Student: How does a binder grip a site where greasy side chains lie among charged and polar ones? The target is a Bacteroidales corrinoid adenosyltransferase, and the binder has 72 residues.

Target: MKLNKIYTKTGDCGKTSLSGAVRVDKDDMHIEVCGSLDELNAVLGCLLAQDVPSDGRKVLVQAQNLLFELGALVVSDFAMQKNLTAFAAATLELESSMDIMQNQVEMPGGFILPGGTWPAALSHLARTVCRRAERQLCCLSKEQVVPGEVMAYINRLSDYLFMLSLKINFISGQQENLWQKRC

Starting binder: DEDEEADARLLRKALRNIRRKSREGASAAKIAKLLKKVKNMGFAPKQKAIVERAIKHFEKNGGKFDFVAPGE

Computed backbone of the complex, before any changes:
């Protein structure tokens, strides 16, 4: 049978193993990073269920696959450091897409409040989860080397999600909500 | 094709918004600027062709935008 059980009892009362080895409590940041990456991937899934421009859909699907691979790298403590060229290539693609998008949308004249259309709000939510995952990866890097290609990709992805929200709102005719500073 | 269908729905929404702005009195210059931005959104080829037809219609329509995309 291909699927024996949805769950197993081999998990140790809410504990998880890293790299097939004994779990140690000082590695809780690995769990936090993986949880945030999984959450980000789920928010991207929500966004993909909405109308997103076709070039944006391609970037989001690529992001979902790379985030899954990144989770595997975190679980293995980056021991193999494979697929780094995939992260570097994806970062360049994000930058190229953002350069094009900068000419497609009007950049707001000030800080904006996240919102607008539902898919734009979801893109902002994804951005904030992405930024949390980045901070957690930075925290992890105090204990071990996290490849620069991974850090660059996560950083750029959050910038992309910001610009995607602007593009979605523009296509829908939704005006951005500028933050109103009190004097 | 999911990508093409999403682009079609998004284009219809964009064109509806521009029609609304024209009815509300937006200037011909503002409408032309909006259409140029929609043309440059990177839509699939079928949707790009619809935008170009919309622009040609607008240029002949005395500064008013009432183009309706095919199929709606």
């Amino acid at each position: 049978m291909k699927l024996n059980k949805i769950y197993t009892k081999t998990g140790d009362c809410g504990k998880t193993s890293l790299s097939g080895a004994v779990r140690v409590d000082k590695d809780d940041m690995h769990i936090e990073v993986c949880g945030s990456l999984d959450e980000l991937n789920a928010v991207l899934g929500c966004l993909l269920a909405q109308d997103v421009p076709s070039d944006g859909r391609k970037v989001l699907v690529q992001a979902q696959n790379l985030l899954f691979e990144l989770g595997a790298l975190v679980v293995s403590d980056f021991a193999m450091q494979k697929n780094l060229t995939a992260f570097a290539a994806a970062t360049l693609e994000l930058e190229s897409s953002m350069d094009i998008m900068q000419n497609q949308v009007e950049m707001p004249g000030g800080f904006i409040l996240p919102g607008g259309t539902w898919p734009a709000a979801l893109s902002h939510l994804a951005r904030t989860v992405c930024r949390r995952a980045e901070r957690q990866l930075c925290c992890l890097s105090k204990e071990q080397v996290v490849p620069g290609e991974v850090m660059a990709y996560i950083n750029r992805l959050s910038d992309y999600l910001f610009m995607l929200s602007l593009k979605i709102n523009f296509i829908s005719g939704q005006q951005e909500n500028l933050w109103q500073k009190r004097c | 094709d999911e990508d093409e269908e999403a682009d079609a729905r998004l284009l219809r929404k964009a064109l509806r918004n521009i029609r609304r702005k024209s009815r509300e009195g937006a200037s011909a210059a503002k409408i032309a600027k909006l259409l140029k931005k929609v043309k440059n959104m990177g839509f699939a080829p079928k949707q790009k062709a619809i935008v170009e037809r919309a622009i040609k219609h607008f240029e002949k329509n005395g500064g008013k935008f009432d183009f309706v995309a095919p199929g709606e």

Tutor: It has to cover nonpolar surface without stranding polar groups. The structures and outcomes here are all computed, with none checked by experiment. Each design alters the parent, the best binder so far.

Student: Take K13Q, A14R, N40T and M41R. Binder Lys13 touches target Ser172, Ala14 touches Ile171, and Asn40's backbone hydrogen-bonds to Gln104. Met41 lies against target Gln104, Lys167, Phe170 and Ile171. Do the changes help or hurt?

Tutor: They hurt badly in the prediction, and no reliable pose emerges. Arginines may sit poorly against the nonpolar patch, though no single change can be blamed.

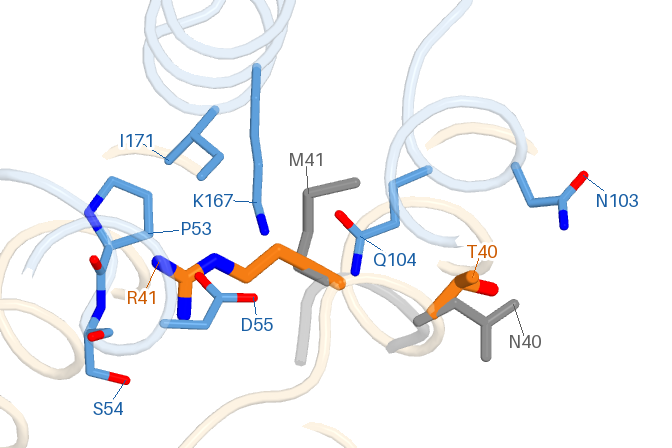
M41R and N40T on the parent's pose near target Gln104, Lys167 and Ile171, with old side chains gray, new ones orange and target residues blue. These views use one predicted model apiece and draw its polar contacts as dashes; a bond that most other predictions lack is treated as absent in the text.

Student: What about K13W and K37M? The lysines rest on target Ser172 and Phe170, respectively. Is binding tighter or looser?

Tutor: Far looser, as modelled, with no trustworthy placement. Tryptophan may be too bulky, or Lys37's charge may matter near target Glu106.

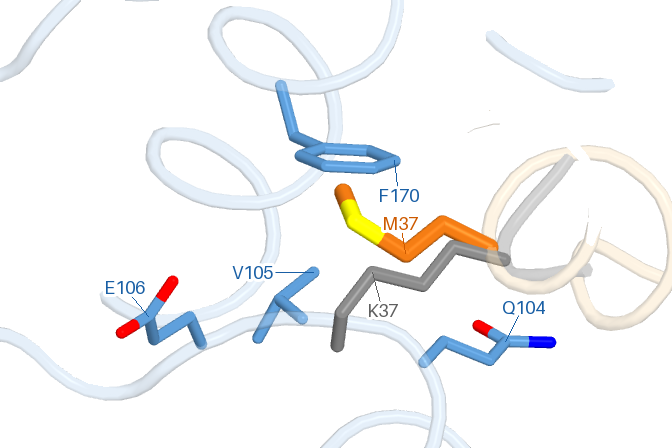
K37M on the parent's pose near target Glu106 and Phe170.

Student: How does a design with K13R, R23K, I50V and V51A fare? Only Lys13 has a steady target contact, with Ser172.

Tutor: About equally in the prediction, so the parent stays. Arg13 adds a hydrogen bond to target Ser172, perhaps worth little where water competes. The other three make no lasting contact.

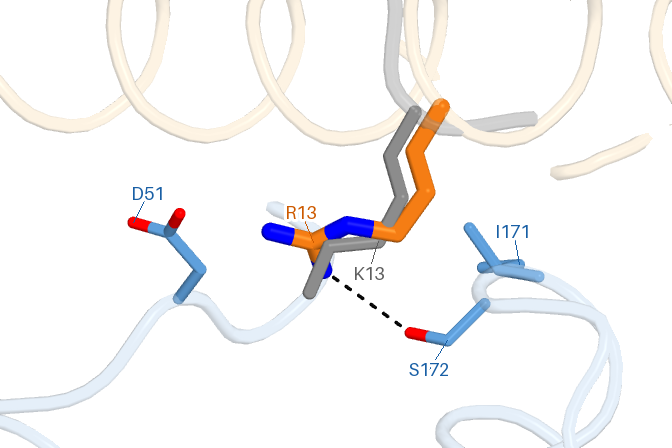
K13R beside target Ile171 and Ser172.

Student: Do K37R and N40Q weaken the interaction? In the second helix, Lys37 touches target Phe170 and Asn40's backbone bonds to Gln104.

Tutor: Yes, it is predicted to weaken. Yet Gln40 keeps that bond, while Arg37 holds target Phe170, forms a salt bridge with Glu106 and bonds to Gln104's backbone. The contacts don't explain the loss.

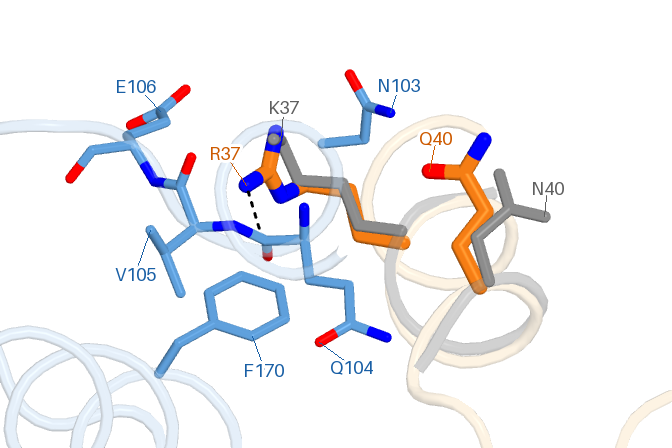
K37R and N40Q near target Gln104, Glu106 and Phe170.

Student: What would you expect from D3N and D7N? In the first helix, Asp3 forms a salt bridge with target Arg57, and Asp7 hydrogen-bonds to Ser54, including its backbone.

Tutor: Expect much weaker binding, with no dependable pose. Asparagine keeps the size but loses the charge, which probably costs the salt bridge and weakens the hydrogen bonds.

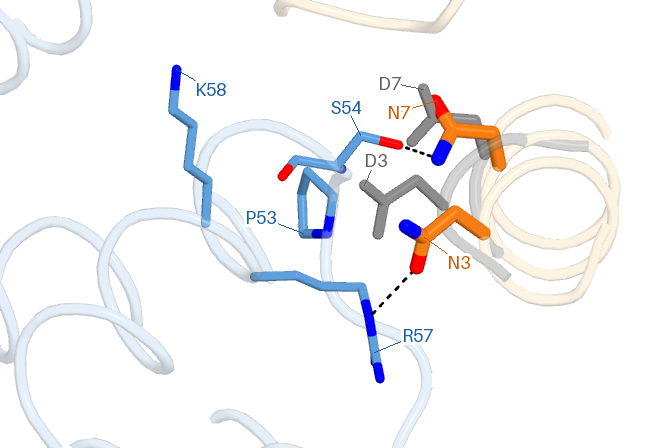
D3N and D7N near target Ser54 and Arg57.

Student: Do A6I and K39A help or hurt? Ala6 grazes target Asp51, Val52 and Arg57, while Lys39 has no steady partner.

Tutor: They help, by prediction, and this becomes the parent. Ile6 settles against target Asp51 and Arg57, plausibly covering their carbon portions, and Ala39 stays uninvolved. Binder Ala14 gains a backbone bond to target Ile171 and Asn17 reaches Gly173, though Arg9 no longer nestles against Asp51.

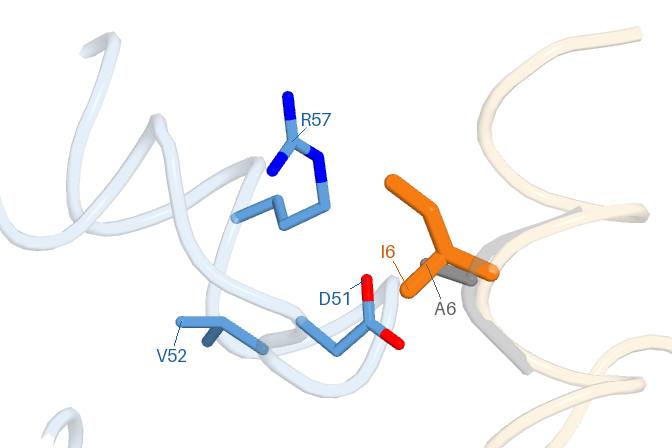
A6I beside target Asp51, Val52 and Arg57.

Student: Is binding tighter or looser with K37T and A44Q? Lys37 leans on target Phe170, and the loop's Ala44 just brushes Ser54.

Tutor: Looser, in the model. Thr37 touches target Gln104 and Phe170, and Gln44 hydrogen-bonds to Ser54, but binder Asp3 loses its salt bridge with Arg57. That loss may outweigh the new bond.

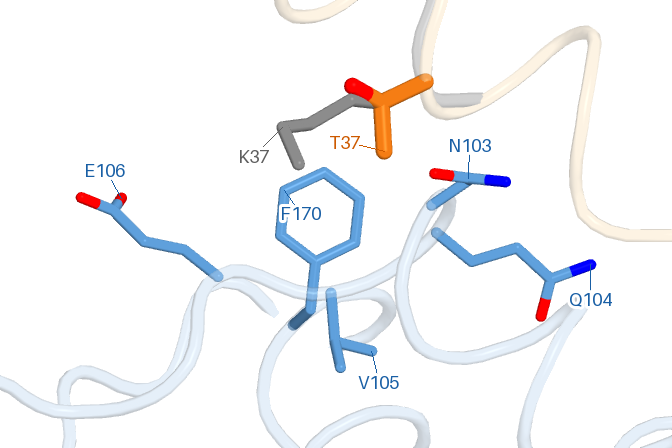
K37T near target Gln104 and Phe170.

Student: How do A14S and F43M fare? Both old residues touch target Ile171, and Ala14 also bonds to it backbone to backbone.

Tutor: Far worse, as predicted. Ser14 still touches target Ile171 and bonds to its backbone, but Met43 loses steady contact. Replacing the ring and adding a hydroxyl probably spoils the nonpolar cover there.

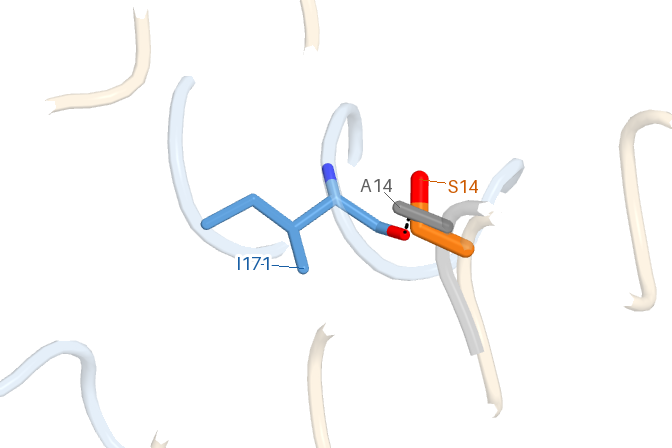
A14S beside target Ile171.

Student: Do L34F and M41Q weaken the interaction? Leu34 touches target Phe170, while Met41 touches Gln104, Lys167, Phe170 and Ile171.

Tutor: No, the predicted interaction is essentially unaffected, and the parent stays. Phe34 keeps target Phe170. Gln41 gives up Lys167 and Phe170 but bonds to Gln104's backbone. New bonds from binder Lys37 and Asn40 to the target's backbone may compensate.

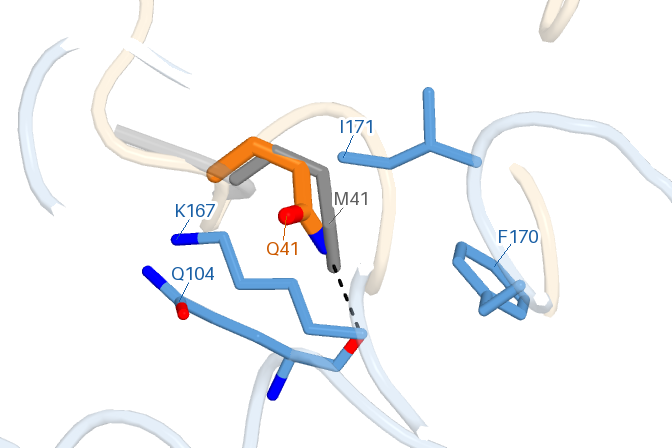
M41Q among target Gln104, Lys167, Phe170 and Ile171.

Student: What would you expect from D7N and A14F? Asp7 bonds to target Ser54, and Ala14 sits against Ile171.

Tutor: Expect far weaker binding, and no credible pose. A ring may not fit where the backbones approach so closely, but the lost charge is equally suspect.

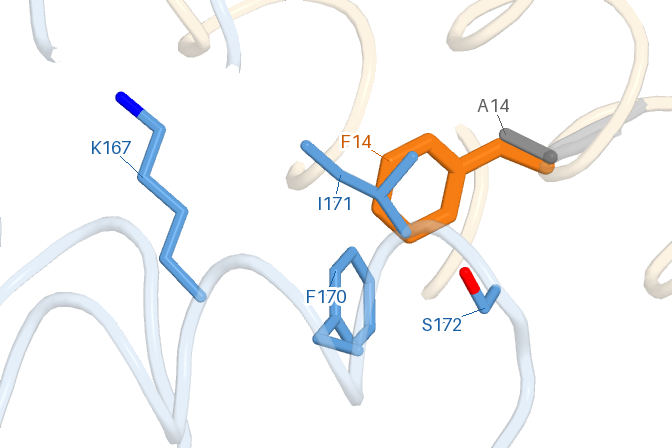
A14F on the parent's pose near target Phe170, Ile171 and Ser172.

Student: Do K13L, M41L, A44L and V68K help or hurt? Lys13 touches target Ser172, Met41 covers the patch around Phe170 and Ile171, Ala44 skims Ser54, and Val68 has no steady contact.

Tutor: They are predicted to help, giving a new parent. Leu13 keeps target Ser172, Leu44 rests on Ser54, and Leu41 touches Phe170 and Ile171 while its backbone bonds to Gln104 and Lys167. Lys68 stays uninvolved, and binder Ala14 loses its backbone bond. The leucines may bury surface better, but the credit is shared.

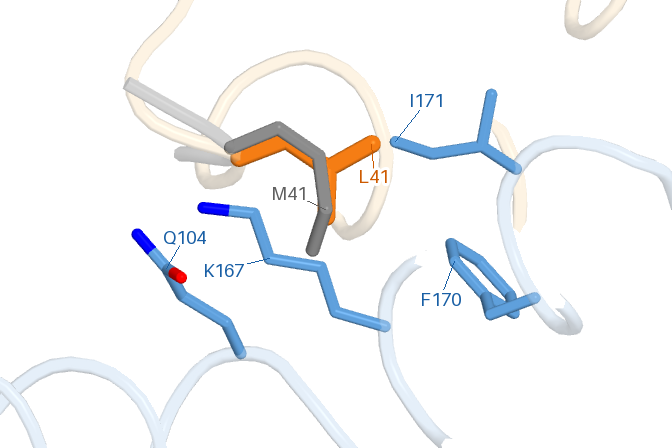
M41L among target Gln104, Lys167, Phe170 and Ile171.

Student: Is binding tighter or looser with L10I and A14L? Leu10 spans target Asp51, Val52, Pro53 and Ile171, which Ala14 now only grazes.

Tutor: Much looser in the prediction, with no convincing pose. Isoleucine branches nearer the backbone and may fit differently, or Leu14 may crowd the target.

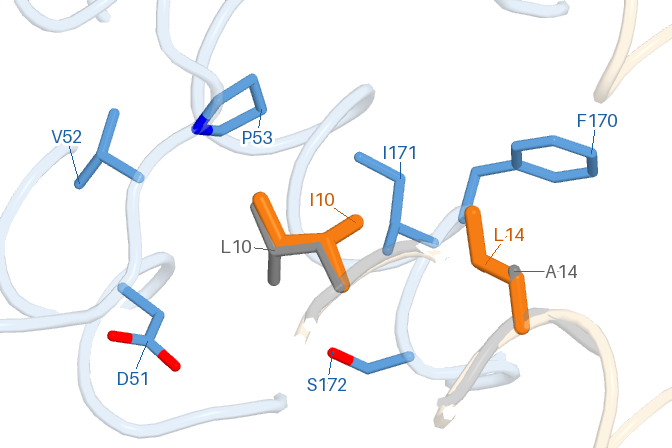
L10I and A14L on the parent's pose near target Val52, Pro53 and Ile171.

Student: How do E2I, D7N, L10V and L44G fare? Glu2 forms a salt bridge with target Arg57, Asp7 and Leu44 meet Ser54, and Leu10 reaches from Asp51 to Ile171.

Tutor: Far worse, as modelled, and the pose is unresolved. Removing two negative charges and trimming two leucines probably takes away both polar anchoring and nonpolar cover.

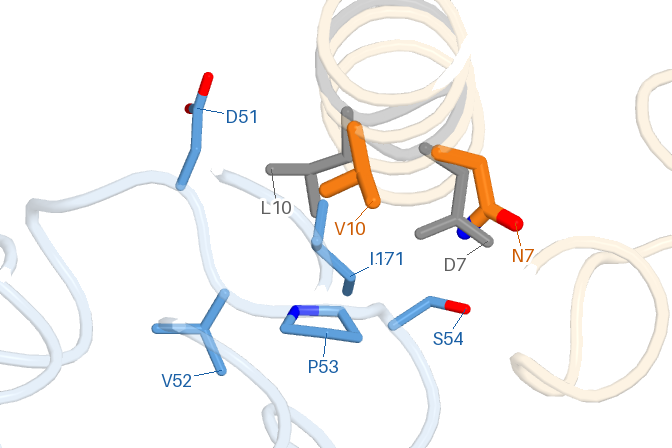
L10V and D7N on the parent's pose near target Pro53, Ser54 and Ile171.

Student: Do L41I and V51A weaken the interaction? Leu41 touches target Phe170 and Ile171, and binder Val51, in the third helix, has no steady contact.

Tutor: No, the predicted interaction tightens, and both carry forward. Ile41 keeps those contacts and the backbone bonds, and also presses on target Gln104 and Lys167. Binder Val38 now meets Phe170, and Phe43 meets Ile171. Since Ala51 stays off the interface, isoleucine's shape is the likelier cause.

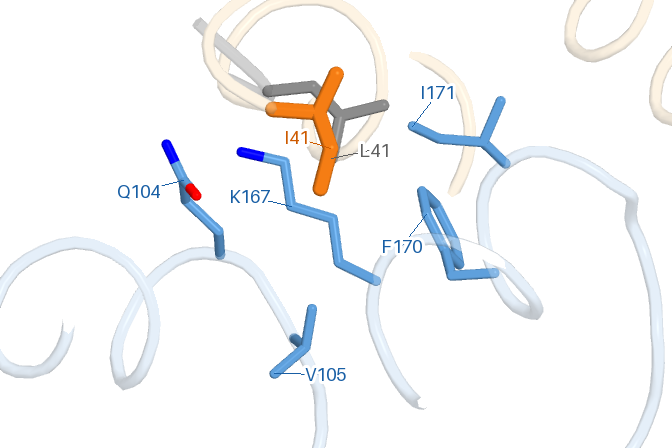
L41I among target Gln104, Lys167, Phe170 and Ile171.

Student: What would you expect from L13E and I41A? Leu13 lies on target Ser172, and Ile41 touches Gln104, Lys167, Phe170 and Ile171.

Tutor: Expect much weaker binding. Glu13 adds a hydrogen bond to target Ser172, but Ala41 keeps only its backbone bond to Lys167, and binder Lys37 loses a salt bridge with Glu106. Alanine probably leaves the patch uncovered.

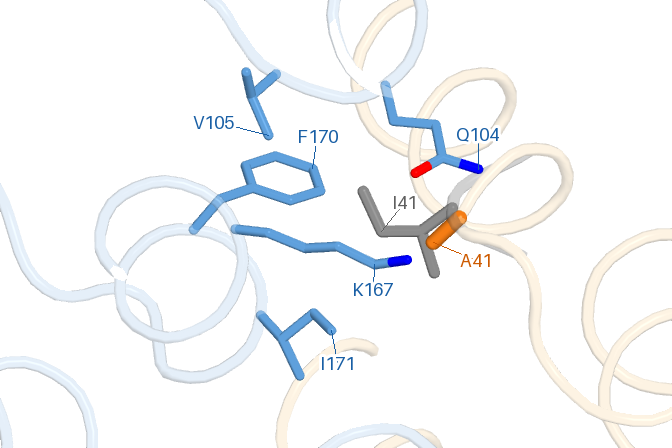
I41A near target Lys167, Phe170 and Ile171.

Student: Which design is best overall?

Tutor: The one combining A6I, K13L, K39A, M41I, A44L, V51A and V68K. Its predicted binding is far better than the starting binder's, with a confidently modelled interface.

Final binder: DEDEEIDARLLRLALRNIRRKSREGASAAKIAKLLKKVANIGFLPKQKAIAERAIKHFEKNGGKFDFKAPGE

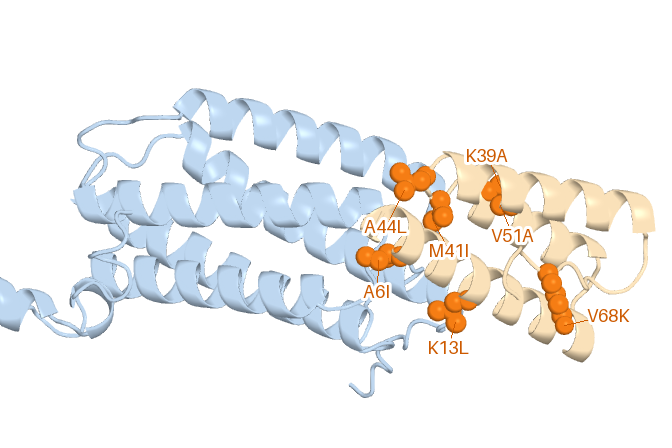
The final complex, with the target pale blue, the binder pale orange and side chains that differ from the start as orange spheres.

Student: So what does this target want?

Tutor: The predictions favor nonpolar cover for target Phe170 and Ile171, supplied by binder Leu10, Val38, Phe43 and Ile41, whose backbone also bonds to the target. Binder Ile6, Leu13 and Leu44 extend that cover. Around it, they favor binder Asp3 opposite target Arg57, Asp7 at Ser54, and Lys37 by Glu106 and Phe170.

They disfavor neutralizing those aspartates, enlarging binder Ala14, replacing Leu10, Lys37 or Phe43, and putting alanine or arginine at position 41. These changes all came in groups, so each individual lesson is an inference. An extra hydrogen bond or salt bridge is no guarantee of better predicted binding.